The starting design is a 115-residue nanobody that sits against an MxaD family protein from a Cellvibrionales bacterium. Its CDR1 and CDR2 loops rest on a target helix, while CDR3 reaches a largely hydrophobic patch beside it. All structures and outcomes here come from computation, and none reflects a measured affinity.

The target sequence: MVELTVIRNISASIDTVWAVLDDYGNLSWIPGADNVEVIGEGVGMTRRLHMPGLDSPIDETLTAKDIAAKTFSYTIPKNAVIPFDDYNATVSVTGDGGSATVNWYCSFDQGDVPEADAKSMIEGSYTMMLDALADKLEA

The starting nanobody: EVQLVESGGGLVQAGESLRLSCAASGSISSGNIMGWYRQPPGKQREGVAAISPSGSTTYAESVKGRFAISKANAKNTVYLQMNSLRPEDTAVYYCKVTGFMFEYWGQGTQVTVSS

Numbering runs sequentially along each chain, without an antibody scheme. On the helix, binder Ile33 meets target Met121, and binder Ser52, Pro53 and Ser54 gather around target Asp117. CDR3 makes its contacts through Phe100, Met101, Phe102 and Glu103.

What does p.Glu103Ala do to a CDR3 position that rests against target Gly53 and Leu54? The variant outperforms the start in silico and becomes the working design. Ala103 still touches Gly53, and its backbone now hydrogen-bonds to that of target Pro52. A small, uncharged side chain probably lets the two loops approach more closely.

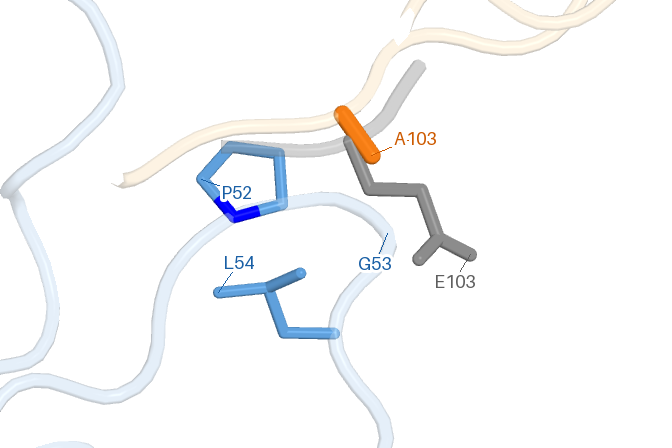
The p.Glu103Ala site, with the old side chain in gray, the new one in orange, and target Pro52, Gly53 and Leu54 in blue. These views use one predicted model apiece and draw its polar contacts as dashes; the text goes by what most predictions agree on, which may be fewer bonds.

Binder Phe100 nestles among target Ile82, Phe84, Tyr87, Ile122 and Ser125, so how does p.Phe100Leu fare? It comes out behind in the prediction. The pose shifts, and although leucine adds target Tyr126 and a backbone hydrogen bond to Ser125, it loses Phe84 and Tyr87. The backbone bond at binder Ala103 also disappears. Those aromatic neighbors seem to prefer a ring.

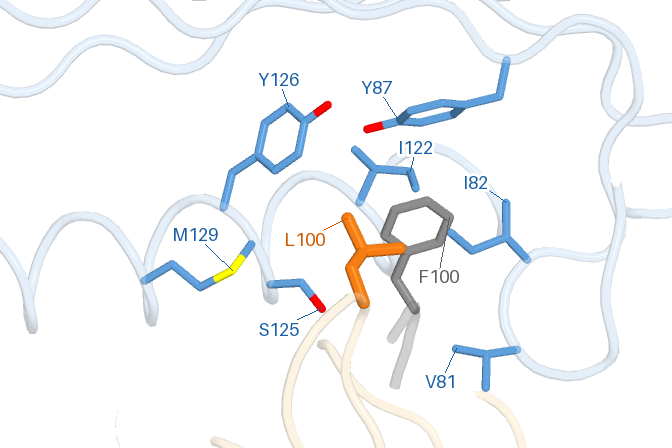
The p.Phe100Leu substitution among target Ile82, Tyr87, Ile122, Ser125 and Tyr126.

What if p.Phe100Pro puts proline among the same neighbors? This variant underperforms badly in silico, with no reliable placement on the target. Proline removes the aromatic ring and restricts the backbone, and either could be responsible.

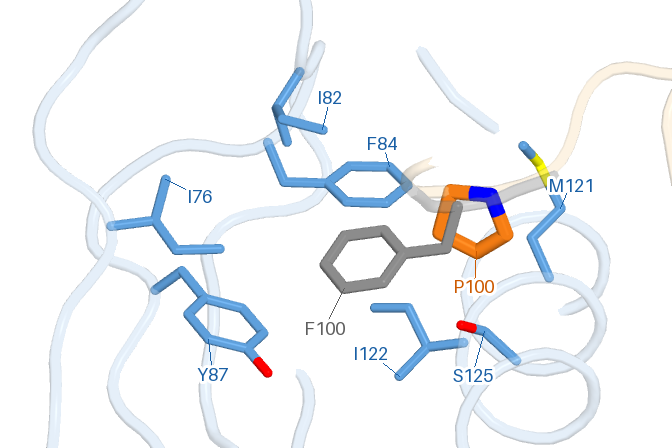
The p.Phe100Pro variant laid onto the working design's pose, near target Ile82, Phe84 and Tyr87.

How does p.Ala103Pro behave where alanine touches target Gly53 and bonds to Pro52? It falls far behind in the prediction, and no convincing complex emerges. Proline has no amide hydrogen and allows few backbone shapes, so it may prevent the pairing between the loops.

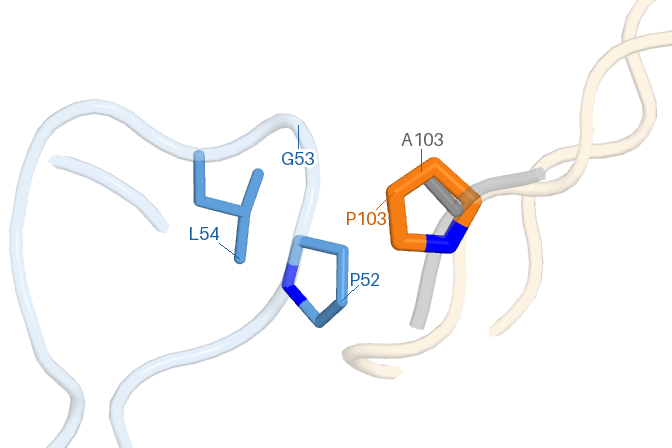
The p.Ala103Pro substitution beside target Pro52, Gly53 and Leu54.

Binder Phe102 leans on target Met128, so what comes of adding a hydroxyl with p.Phe102Tyr? The variant comes out ahead in the prediction and is carried forward. Tyr102 gives up Met128 and only grazes target Pro52 and Leu54, while binder Ser29 settles against target Gly124 and Met128. The benefit may be indirect, arising from better seating of CDR1.

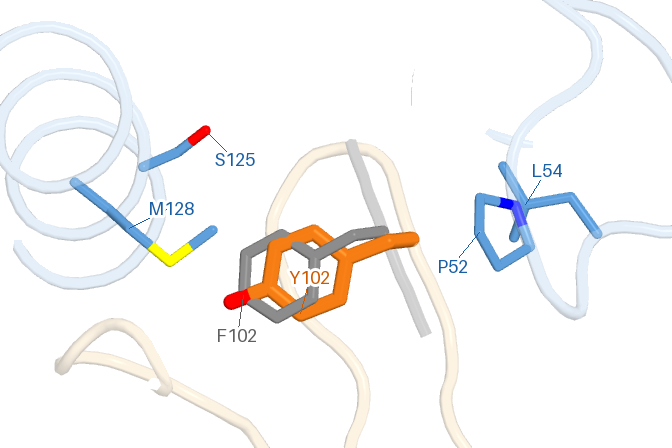
The p.Phe102Tyr substitution with target Pro52, Leu54, Ser125 and Met128.

In CDR2, what happens when p.Ser52His replaces a serine that hydrogen-bonds to target Asp117? The result underperforms the working design in silico. Histidine touches Asp117 without making that bond, suggesting that a short hydroxyl side chain fits the carboxylate better.

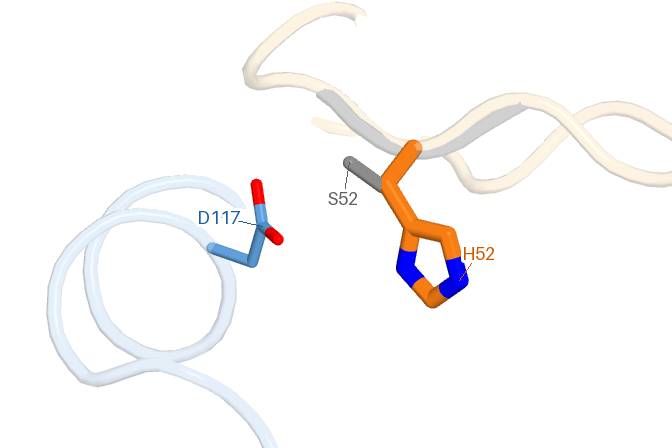
The p.Ser52His substitution next to target Asp117.

What about p.Ser29Pro with p.Ser54Thr, where the first serine touches target Gly124 and Met128 and the second hydrogen-bonds to Asp117? Together they outperform in silico, and both join the working design. Pro29 lies against target Ser125 and Met128. Thr54 keeps the side-chain and backbone bonds to Asp117 while adding packing there and at target Ala116. Binder Phe100 also gains target Met121 and a backbone bond to Ser125. A stiffer CDR1 or threonine's extra methyl could help, but their effects cannot be separated.

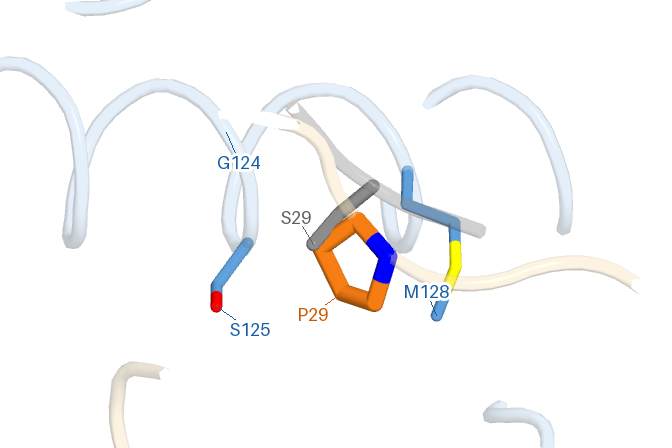
The p.Ser29Pro substitution beside target Gly124, Ser125 and Met128.

Binder Gly31 skims target Ser120 and Met121, and binder Tyr102 skims target Pro52, Leu54 and Ser125. How does p.Gly31Ser fare alongside p.Tyr102Phe? The pair comes out behind in the prediction. Ser31 rests on Ser120, and Phe102 only brushes the target loop around Pro52. This agrees with the earlier preference for tyrosine, though the serine may contribute.

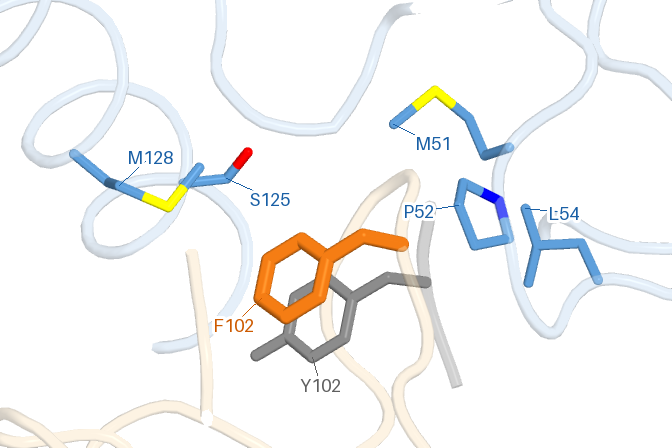
The p.Tyr102Phe substitution near target Met51, Pro52 and Leu54.

What follows from p.Pro53Tyr and p.Phe100Trp, which enlarge a proline lying on target Asp117 and Ser120 and the ring in the hydrophobic patch? The variant underperforms by a wide margin in silico. In a shifted pose, Tyr53 hardly reaches the target, while Trp100 hydrogen-bonds to target Glu60 and leaves Phe84, Met121 and Ile122. Either side chain may be too bulky for the earlier fit.

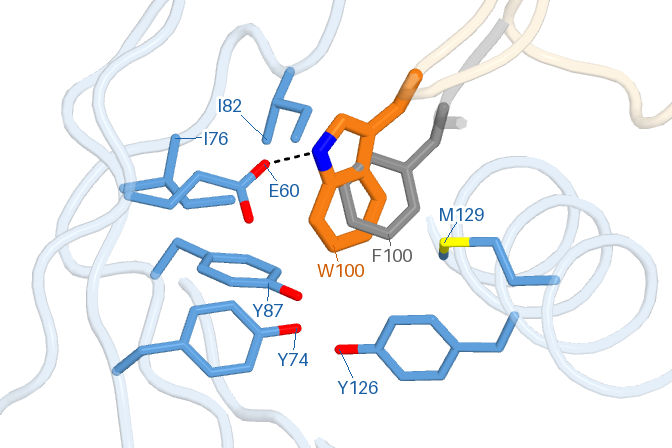
The p.Phe100Trp site, with the old binder laid onto the new pose, near target Glu60, Ile82 and Tyr87.

How does p.Gly31Tyr change things where glycine just skirts target Ser120 and Met121? The prediction puts it far behind, with no dependable pose. There may be too little room beside the helix for a ring, or CDR1 may need glycine's flexibility.

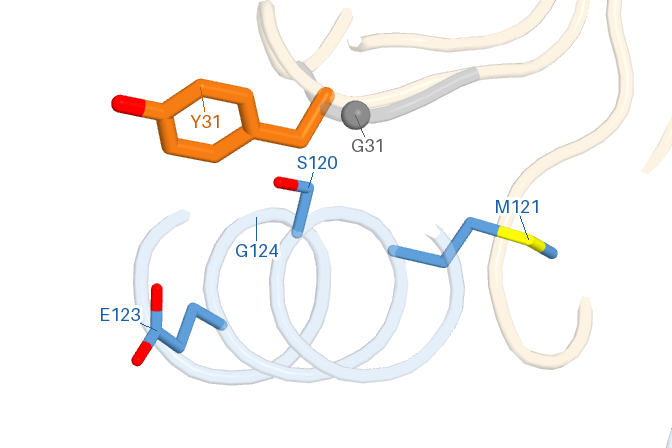
The p.Gly31Tyr substitution with target Ser120, Met121, Glu123 and Gly124.

And p.Gly99Tyr, at a CDR3 glycine in faint contact with target Met121? It underperforms heavily in silico. Tyr99 reaches target Met128, and some contacts appear elsewhere, but binder Phe100 loses target Phe84 and Met121. The added ring probably disturbs its neighbor's seating.

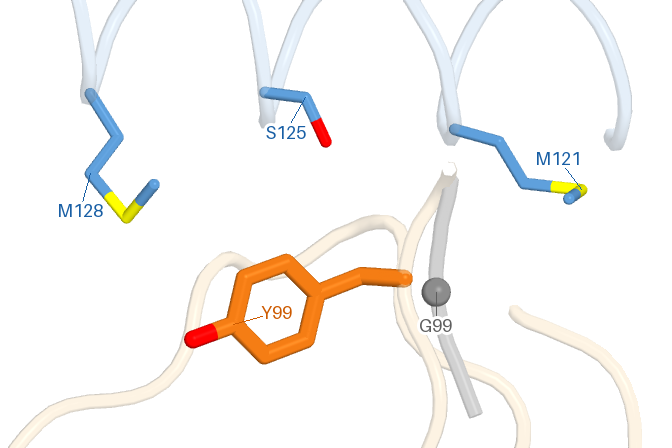
The p.Gly99Tyr substitution beside target Met121, Ser125 and Met128.

Binder Ser30 lies lightly along the target helix between Ser120 and Ser125, and Phe100 occupies the hydrophobic patch. What do p.Ser30Phe and p.Phe100Thr do together? They come out far behind in the prediction and yield no trustworthy arrangement. Losing the ring at 100 is a plausible cause, although new bulk at 30 could also matter.

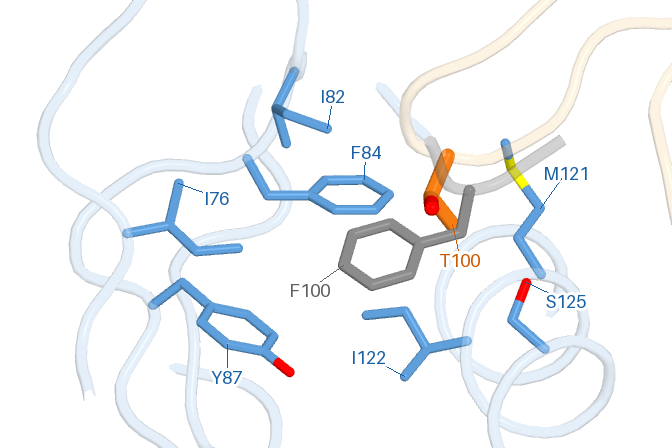
The p.Phe100Thr site laid onto the working design's pose, among target Ile82, Phe84, Tyr87 and Ile122.

What is the effect of p.Met101Leu, at a methionine touching target Ile58 and Ile82? The variant runs about level in silico, so the working design keeps methionine. Leucine reaches the same isoleucines, although binder Phe100 loses target Met121. Either hydrophobic side chain appears adequate here.

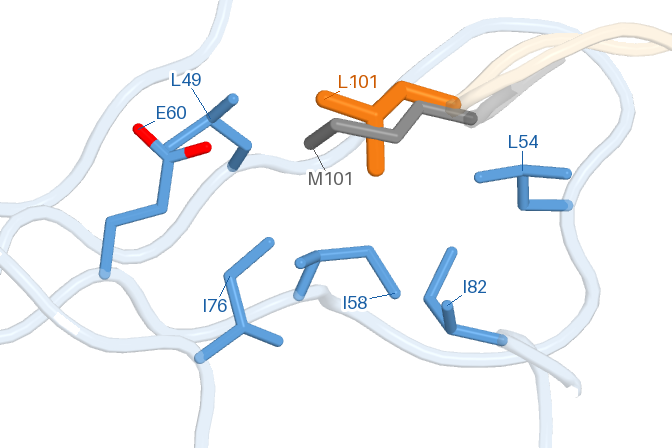
The p.Met101Leu substitution among target Leu49, Ile58, Glu60 and Ile82.

How does p.Phe100Tyr fare, adding a hydroxyl to the ring that contacts target Phe84, Tyr87 and their neighbors? It comes out far behind in the prediction. Tyr100 hydrogen-bonds to target Glu60, the pose moves, and the ring loses Phe84, Tyr87, Met121 and Ile122. Binder Ile33 also slips off Met121. Satisfying the hydroxyl seems to pull the ring out of its hydrophobic seat.

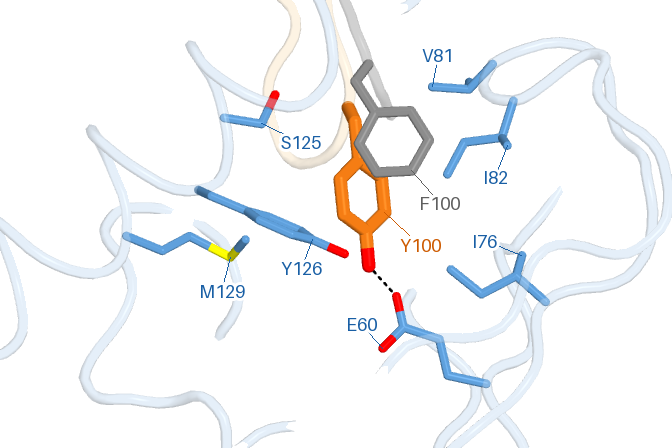
The p.Phe100Tyr substitution with target Glu60, Ile76, Ile82, Ser125 and Met129.

Binder Pro29 meets target Ser125 and Met128, and binder Pro53 meets target Asp117 and Ser120. What happens with p.Pro29Lys plus p.Pro53Asn? In silico, the pair underperforms severely. Lys29 forms a salt bridge with target Asp131 and lies along the helix, while Asn53 keeps only Ser120 and binder Tyr104 loses target Pro52. The salt bridge may not repay the lost packing and loop rigidity, but neither substitution can be blamed alone.

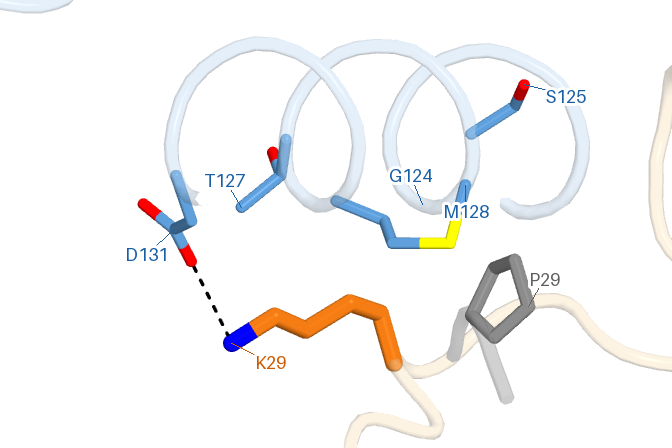
The p.Pro29Lys substitution near target Gly124, Thr127, Met128 and Asp131.

What about p.Ile28Leu with p.Tyr102Arg, where isoleucine only brushes target Met128 and tyrosine grazes target Pro52, Leu54 and Ser125? This variant comes out ahead in the prediction, and both substitutions are kept. Leu28 has no lasting target contact, while Arg102 hydrogen-bonds to the backbone of target Pro31. Target Ser125 loses its contact with binder Pro29 and its bond to binder Phe100. Arginine's long reach may suit this loop, though leucine could also help by shaping CDR1.

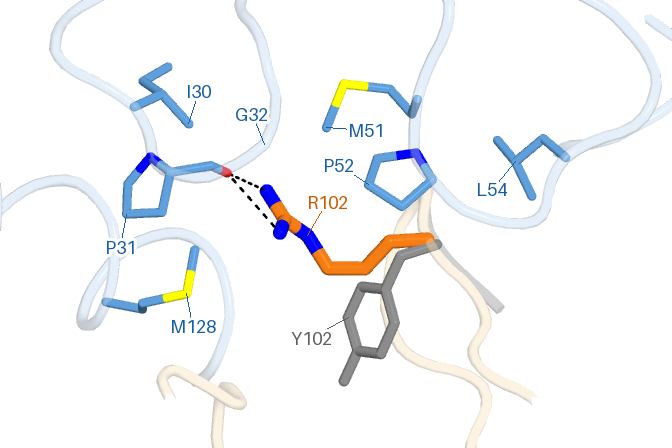
The p.Tyr102Arg substitution beside target Ile30, Pro31, Gly32 and Pro52.

That variant is the best overall, with a confidently modelled interface, and it far outperforms the start in silico. It carries p.Ile28Leu, p.Ser29Pro, p.Ser54Thr, p.Phe102Arg and p.Glu103Ala.

Its sequence: EVQLVESGGGLVQAGESLRLSCAASGSLPSGNIMGWYRQPPGKQREGVAAISPTGSTTYAESVKGRFAISKANAKNTVYLQMNSLRPEDTAVYYCKVTGFMRAYWGQGTQVTVSS

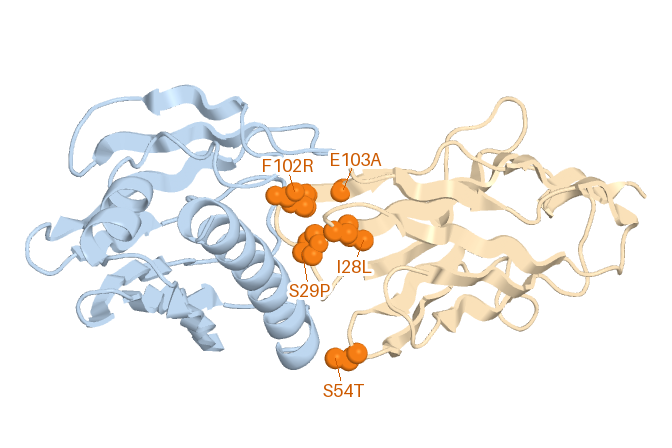
The final complex, with the target in pale blue, the binder in pale orange, and side chains that differ from the start as orange spheres.

For this target, the predictions favor phenylalanine at binder position 100, seated among target Ile82, Phe84, Tyr87, Met121 and Ile122. Beside it, methionine or leucine at 101 covers target Ile58 and Ile82. Alanine at 103 suits backbone pairing with target Pro52. At 102, tyrosine is preferred to phenylalanine, and arginine does better still when accompanied by Leu28.

Along the helix, the favored designs hold target Asp117 with small hydroxyl side chains at binder positions 52 and 54, with Pro53 between them. Binder Pro29 and Ile33 cover target Met128 and Met121, respectively.

The predictions argue against replacing binder Phe100, putting large rings at Gly31 or Gly99, or placing proline at 103 or histidine at 52. They also give little reason to pursue a new hydrogen bond or salt bridge at the expense of existing packing.